The binder covered a mostly helical face of an ESX-1 secretion-associated protein from Micromonospora, where a hydrophobic strip ran between charged side chains. It was an antibody Fv, numbered here sequentially along each chain. Structures and binding effects alike were computed, and none was tested experimentally.

Target: MSTPTGEEVVAAFEAIATDVSGWRRSSHLLQTAATNARSFGLTGLHFGYLADGAGVTAKYEEIQDLAVRLLSEGASAMDEIAEVLISVIEDYQYTDAEAASGFTTLREPN

Starting Fv: VH: QVQLQQWGAGLLKPSETLSLTCGVYGEFDYTPRLSWVRQPPGKRLEWIGEIKYNGKTNYHPSLKSRVTISLDMSKNQFSLNLTSVTAADTAVYFCARMDFLRLLSLSPWGQGTLVTVSS VL: DIQMTQSPSFVSASVGDRVTITCRASQGINRRLAWYQQKPGKAPKLVIYAASRLQSGVPSRFSGSGSGTEFTLTISSLQPEDFATYYCQHVGYPPSFGQGTKLEIK

Binder residues carry VH or VL, and unmarked ones are the target's. Each round was compared with the reference, the best design up to that point.

Round 1 made VH L103W/VL R32D. The CDR-H3 leucine had rested on F13 and E14, its backbone hydrogen-bonded to Q93, and the CDR-L1 arginine had paired with D96 and bonded to the Y92 backbone. The predicted effect was severely detrimental. No reliable pose emerged, so crowding by tryptophan and repulsion from D96 were only possibilities.

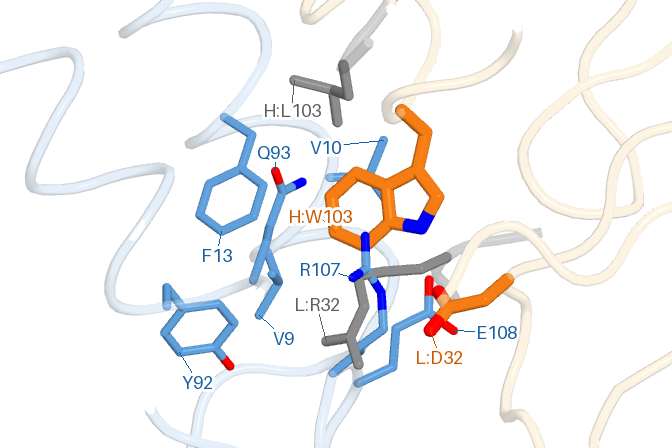
VH L103W/VL R32D near F13, Y92 and Q93, with old side chains gray, new ones orange and target residues blue. In every panel, a dashed line is a polar contact in that particular model; a bond that most other predictions lack is treated as absent in the text.

Round 2 tried VH R33E/VL N30R. VH R33, in CDR-H1, had bridged to E90 and hydrogen-bonded to Y94, while VL N30 only grazed Y92 and D96. In the model, the pair made the Fv bind worse. The new arginine reached Y92 and the D96 backbone, but the glutamate faced E90 and VH Y30 lost its contacts. Repulsion in place of a salt bridge seemed the likelier cause.

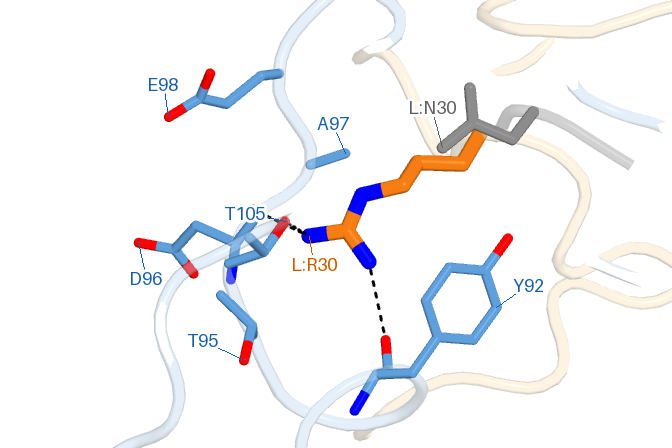
VL N30R with Y92 and D96.

In round 3, VL R53Y replaced a CDR-L2 arginine that bridged to E7 and E14 and lay against V10. The edited Fv was expected to bind less strongly. Tyrosine kept only the V10 contact, and the VH L103 bond to Q93 also went, suggesting that this acidic patch needed a positive partner.

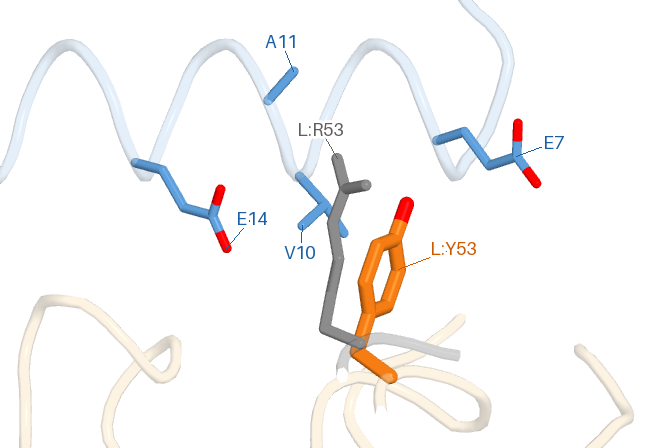
VL R53Y with E7, V10 and E14.

Round 4 tested VL S52Y next door, where serine had hydrogen-bonded to E7. With tyrosine in the sequence, predicted affinity was about unchanged. The ring lay on E7 and V10 and bonded to the E7 backbone, perhaps offsetting the salt bridges to E7 that VL R31 and VL R53 lost.

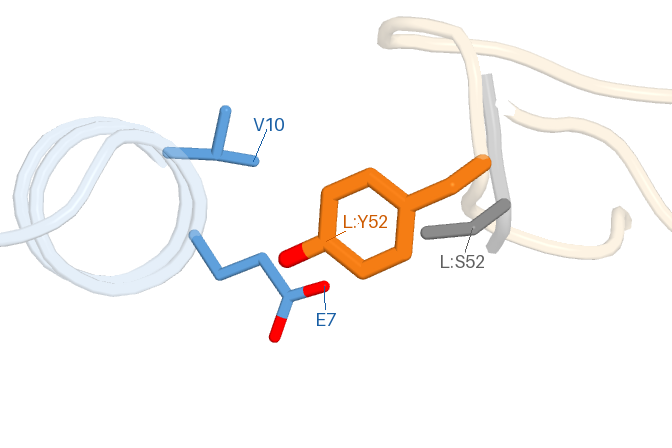
VL S52Y with E7 and V10.

Round 5 combined VH K56Q/VL R31K. The lysine had just brushed N110, and the CDR-L1 arginine had covered G6, E7 and V10, bridging to E7. According to the prediction, this variant bound much like the reference. Both replacements reproduced the old contacts, which probably explained it.

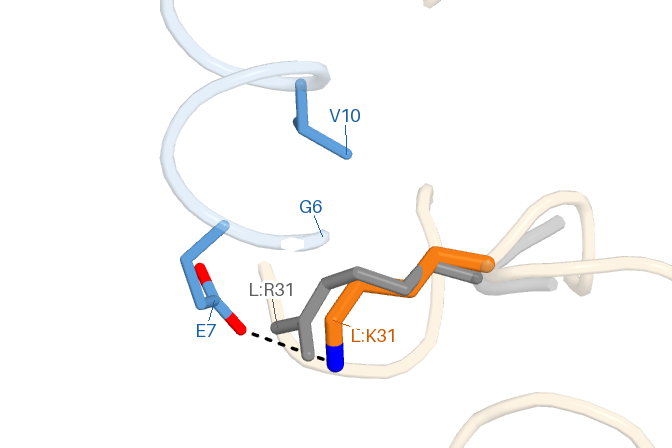
VL R31K with G6, E7 and V10.

Round 6 brought VL R32N/V91H, exchanging the arginine that engaged Y92, Q93 and D96 and a CDR-L3 valine barely reaching Q93. The computed effect was inconsequential. Histidine stayed peripheral, while asparagine gave up the salt bridge but bonded to the backbone of Y92 and Q93, hinting that hydrogen bonds could stand in for charge here.

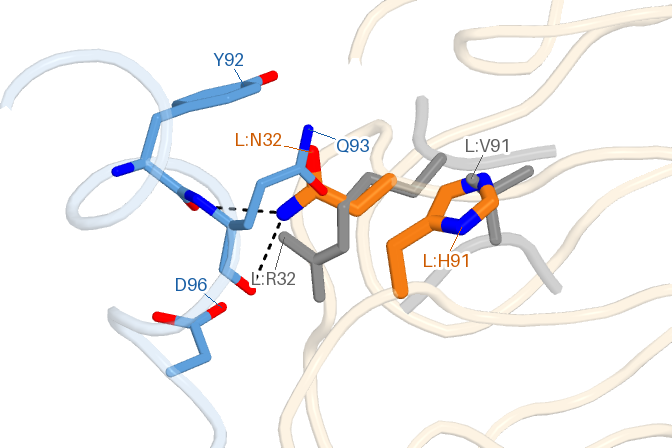
VL R32N/V91H with Y92, Q93 and D96.

Round 7 changed that same arginine alone, with VL R32K. This made the modelled Fv bind better, and it became the reference. Lysine kept the D96 bridge and the Y92 bond and added one to the Q93 backbone, while VL H90 gained a bond to D96. The compact ammonium group apparently suited the carbonyls at this helix end.

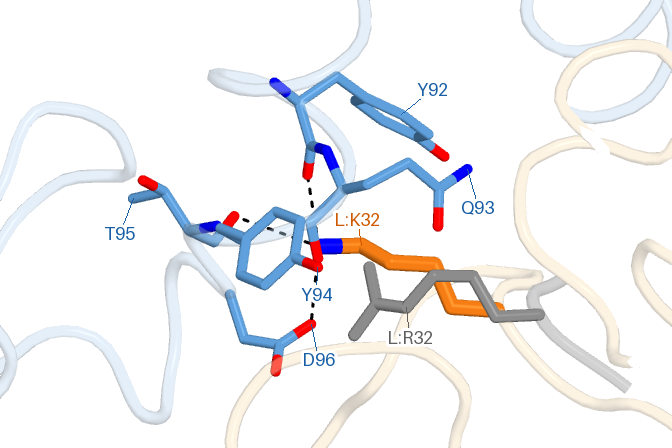
VL R32K with Y92, Q93 and D96.

Round 8 introduced VH Y53M/VL Y93L. The CDR-H2 tyrosine had lain on R24 and hydrogen-bonded to R24 and E83, and the CDR-L3 tyrosine had leaned on Y94. The edited Fv was predicted to bind more strongly, and both changes were carried forward. Methionine kept the R24 packing without the hydrogen bonds, leucine touched Y94 and R107, and VH F28 met H28. Better packing may have helped, but neither change could be credited alone.

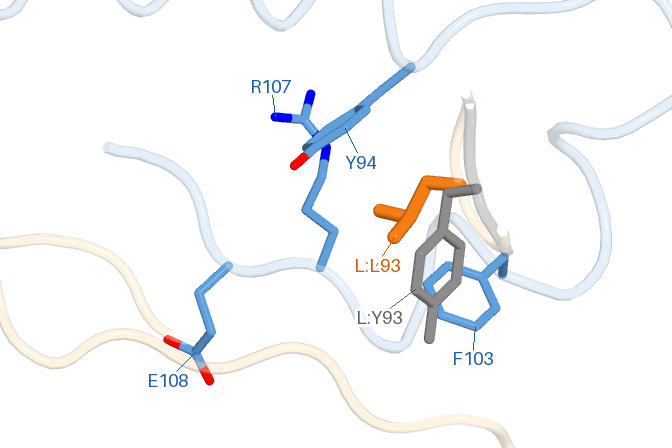
VL Y93L with Y94 and R107.

Round 9 made VH L103P/VL L93S, replacing the leucine on F13 and E14 and the one on Y94 and R107. With these in place, predicted affinity was far lower. The model settled on no trustworthy pose. Proline, rigid and lacking an amide hydrogen, might have disrupted the backbone bond to Q93, though serine could have shared the blame.

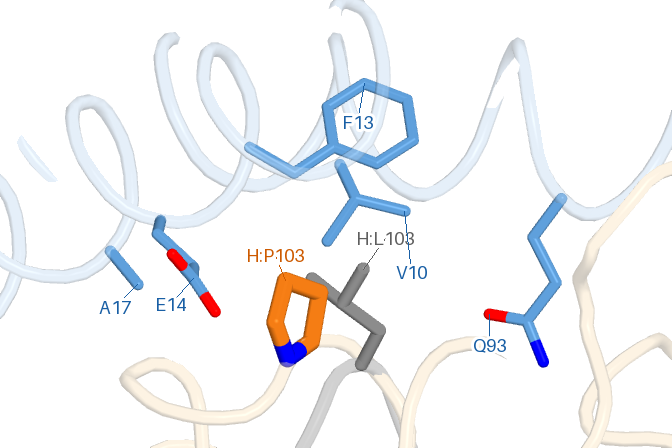
VH L103P with F13, E14 and Q93.

In round 10, VL R31L removed the arginine lying over G6, E7 and V10. By the prediction, it bound no differently from the reference and was not kept. Leucine still covered G6 and V10, so the lost E7 salt bridge appeared dispensable.

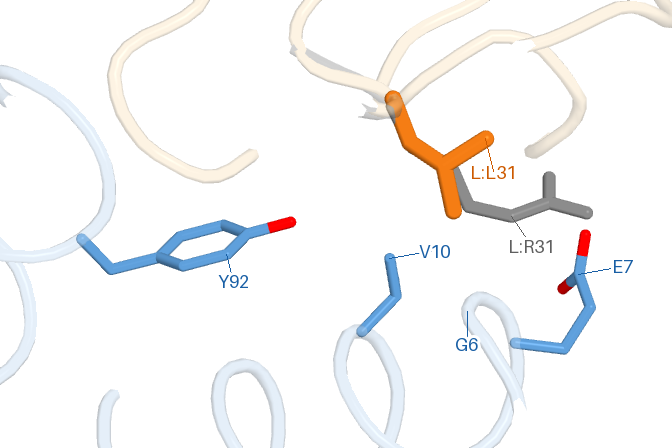
VL R31L with G6, E7 and V10.

Round 11 returned to the leucines on F13 and Y94 with VH L103F/VL L93A. The computed verdict was strongly detrimental. Phenylalanine lay against V10, F13 and Y92 without the Q93 backbone bond, alanine kept only Y94, and VH L101 and VH L104 left T18 and Y94. The ring may have displaced CDR-H3, but shortening VL L93, as in round 9, was another candidate.

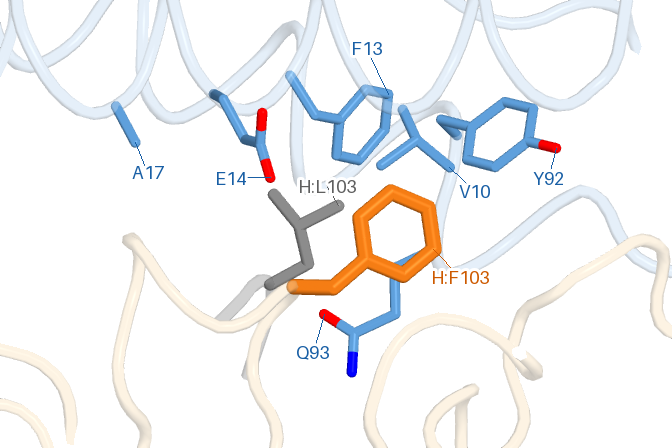
VH L103F with V10, F13, Y92 and Q93.

Round 12 tried VL S52R at the serine bonded to E7. It left predicted binding about the same. Arginine hardly reached E7 and formed no salt bridge, so, as with tyrosine, this position seemed to matter little.

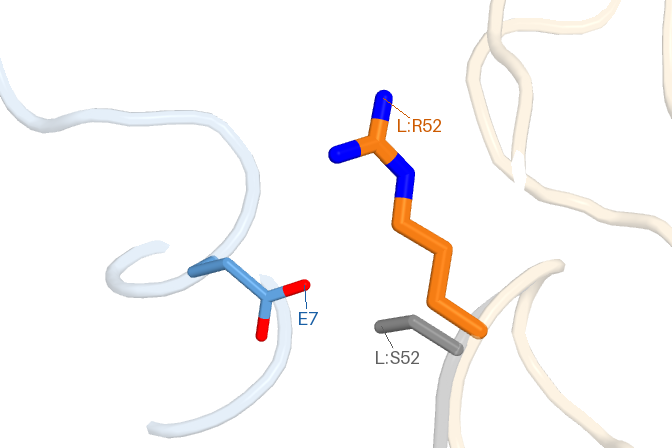
VL S52R with E7.

Round 13 tested VL K32L. The lysine had bridged to D96 and, in this reference, bonded to the backbone of Y92, Q93 and T95. So edited, the Fv was expected to bind far less strongly. Leucine touched Y92 and D96 but made no polar contacts. Since arginine, asparagine and lysine all served, the site probably required a hydrogen-bond donor.

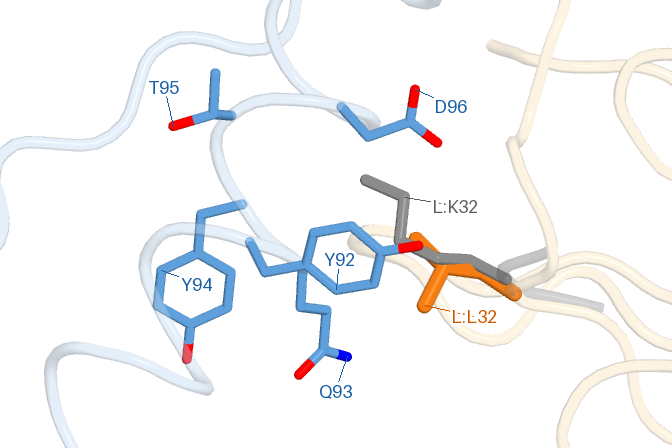
VL K32L with Y92, Q93, T95 and D96.

Round 14 paired VH F100I/VL R31L. The CDR-H3 phenylalanine had spanned A17, V20, I86 and I89, and the arginine had bridged to E7. Once both were in, predicted affinity was higher, giving a new reference. Isoleucine touched just A17 and I89, leucine covered G6 and V10, and VH K52 and VH L103 settled against E90 and Q93. As VL R31L alone had been neutral, the gain probably involved the isoleucine, whose smaller size may have let its neighbours sit closer.

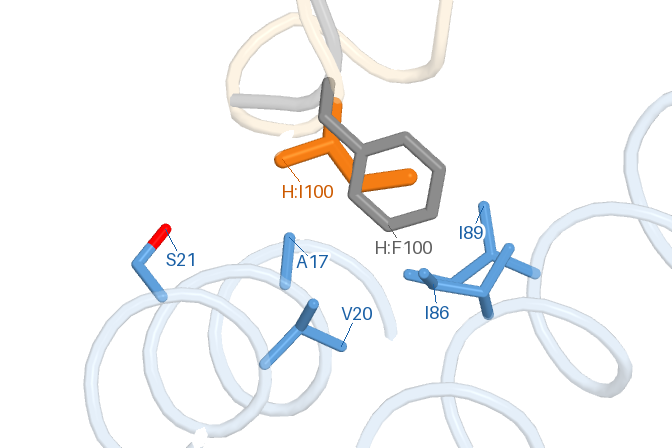
VH F100I with A17, V20, I86 and I89.

Round 15 made VH Y30E/VL Y49F. The CDR-H1 tyrosine had lain along R24, R25 and H28, and the framework tyrosine had hydrogen-bonded to E14. The prediction placed this variant below the reference. Glutamate gained a bond to S21 and a bridge to R25 but left H28, while phenylalanine could not bond to E14. Either loss might have outweighed the gains.

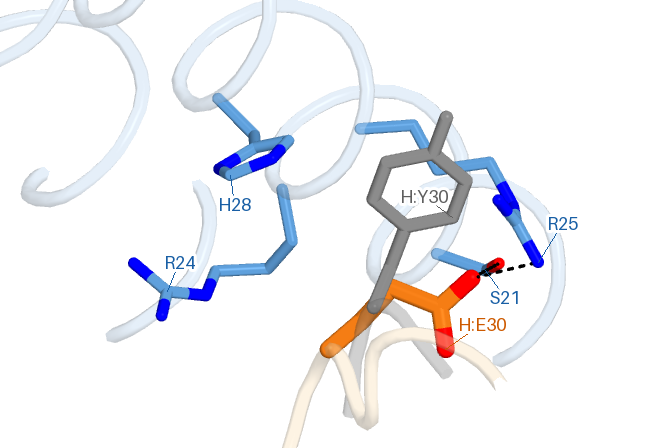
VH Y30E with S21, R24, R25 and H28.

Round 16 combined VH L103A/VL N30D. The leucine had touched F13 and Q93, with its backbone bond to the latter, and the asparagine had no stable contact. The predicted effect was negligible. Alanine scarcely reached Q93 and aspartate sat near the like-charged D96, so the contacts explained this poorly, unless new ones from VH N54 to E83 and VH I100 to V20 compensated.

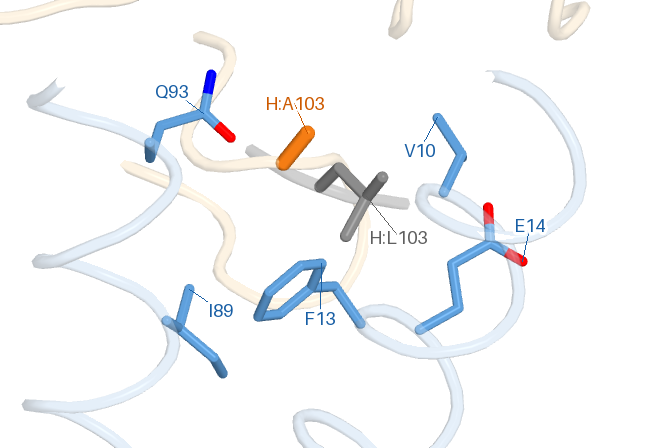
VH L103A with F13 and Q93.

Round 17 tried VH T31V/I100P. The threonine had skimmed V20 and R24, and the isoleucine had rested on A17 and I89. These made the modelled Fv bind much worse. Valine made no lasting contact, proline touched only I86, VH R33 reached E83 and VH Y30 lost its hold, suggesting that the VH loops had shifted.

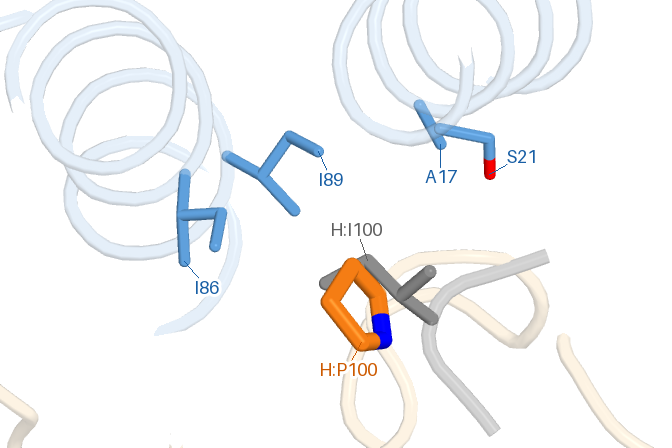
VH I100P with A17, I86 and I89.

Round 18 made VH I100P/L104Q, changing the same isoleucine and a leucine lying on Q93 and Y94. This Fv was predicted to bind far less strongly. Proline kept only A17, glutamine touched I89 and Q93, and VH L103 lost Q93. Proline, common to this round and the previous one, plausibly distorted CDR-H3, although it was never tested alone.

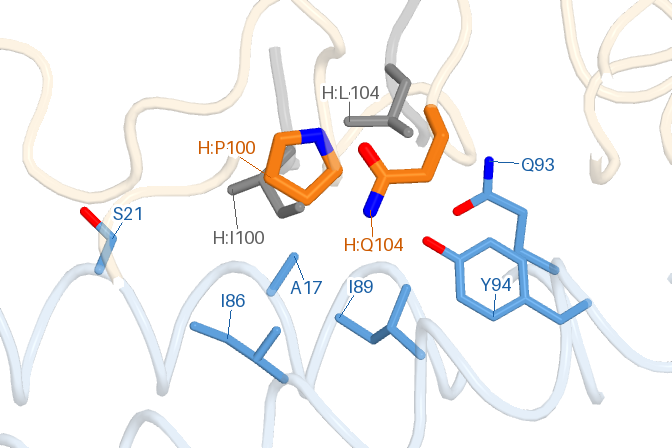
VH I100P/L104Q with A17, I89, Q93 and Y94.

The best design was therefore that of round 14, carrying VH Y53M/F100I and VL R31L/R32K/Y93L. It was predicted to bind far better than the start, with moderate confidence in the modelled interface.

Final Fv: VH: QVQLQQWGAGLLKPSETLSLTCGVYGEFDYTPRLSWVRQPPGKRLEWIGEIKMNGKTNYHPSLKSRVTISLDMSKNQFSLNLTSVTAADTAVYFCARMDILRLLSLSPWGQGTLVTVSS VL: DIQMTQSPSFVSASVGDRVTITCRASQGINLKLAWYQQKPGKAPKLVIYAASRLQSGVPSRFSGSGSGTEFTLTISSLQPEDFATYYCQHVGLPPSFGQGTKLEIK

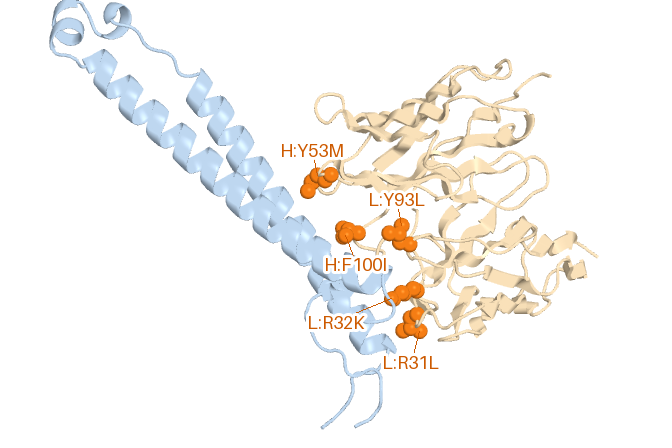
The final complex, with the target pale blue, the binder pale orange and the changed side chains as orange spheres.

For this target, the predictions favored aliphatic CDR-H3 side chains over the hydrophobic strip, with isoleucine at VH 100 on A17 and I89, and polar partners around it. The clearest preferences were a hydrogen-bond donor at VL 32, best of all lysine, for the backbone around Y92 and for D96, and arginine at VL 53 for E7 and E14. Evidence from paired changes also favored arginine at VH 33 facing E90, methionine at VH 53 with leucine at VL 93, and keeping the tyrosines at VH 30 and VL 49. VL 31 and VL 52 were permissive, and VH 103 accepted alanine as well as leucine. The predictions argued against leucine at VL 32 and, less cleanly, against acids facing E90 or placed at VL 32, prolines at VH 100 or VH 103, and aromatic rings at VH 103.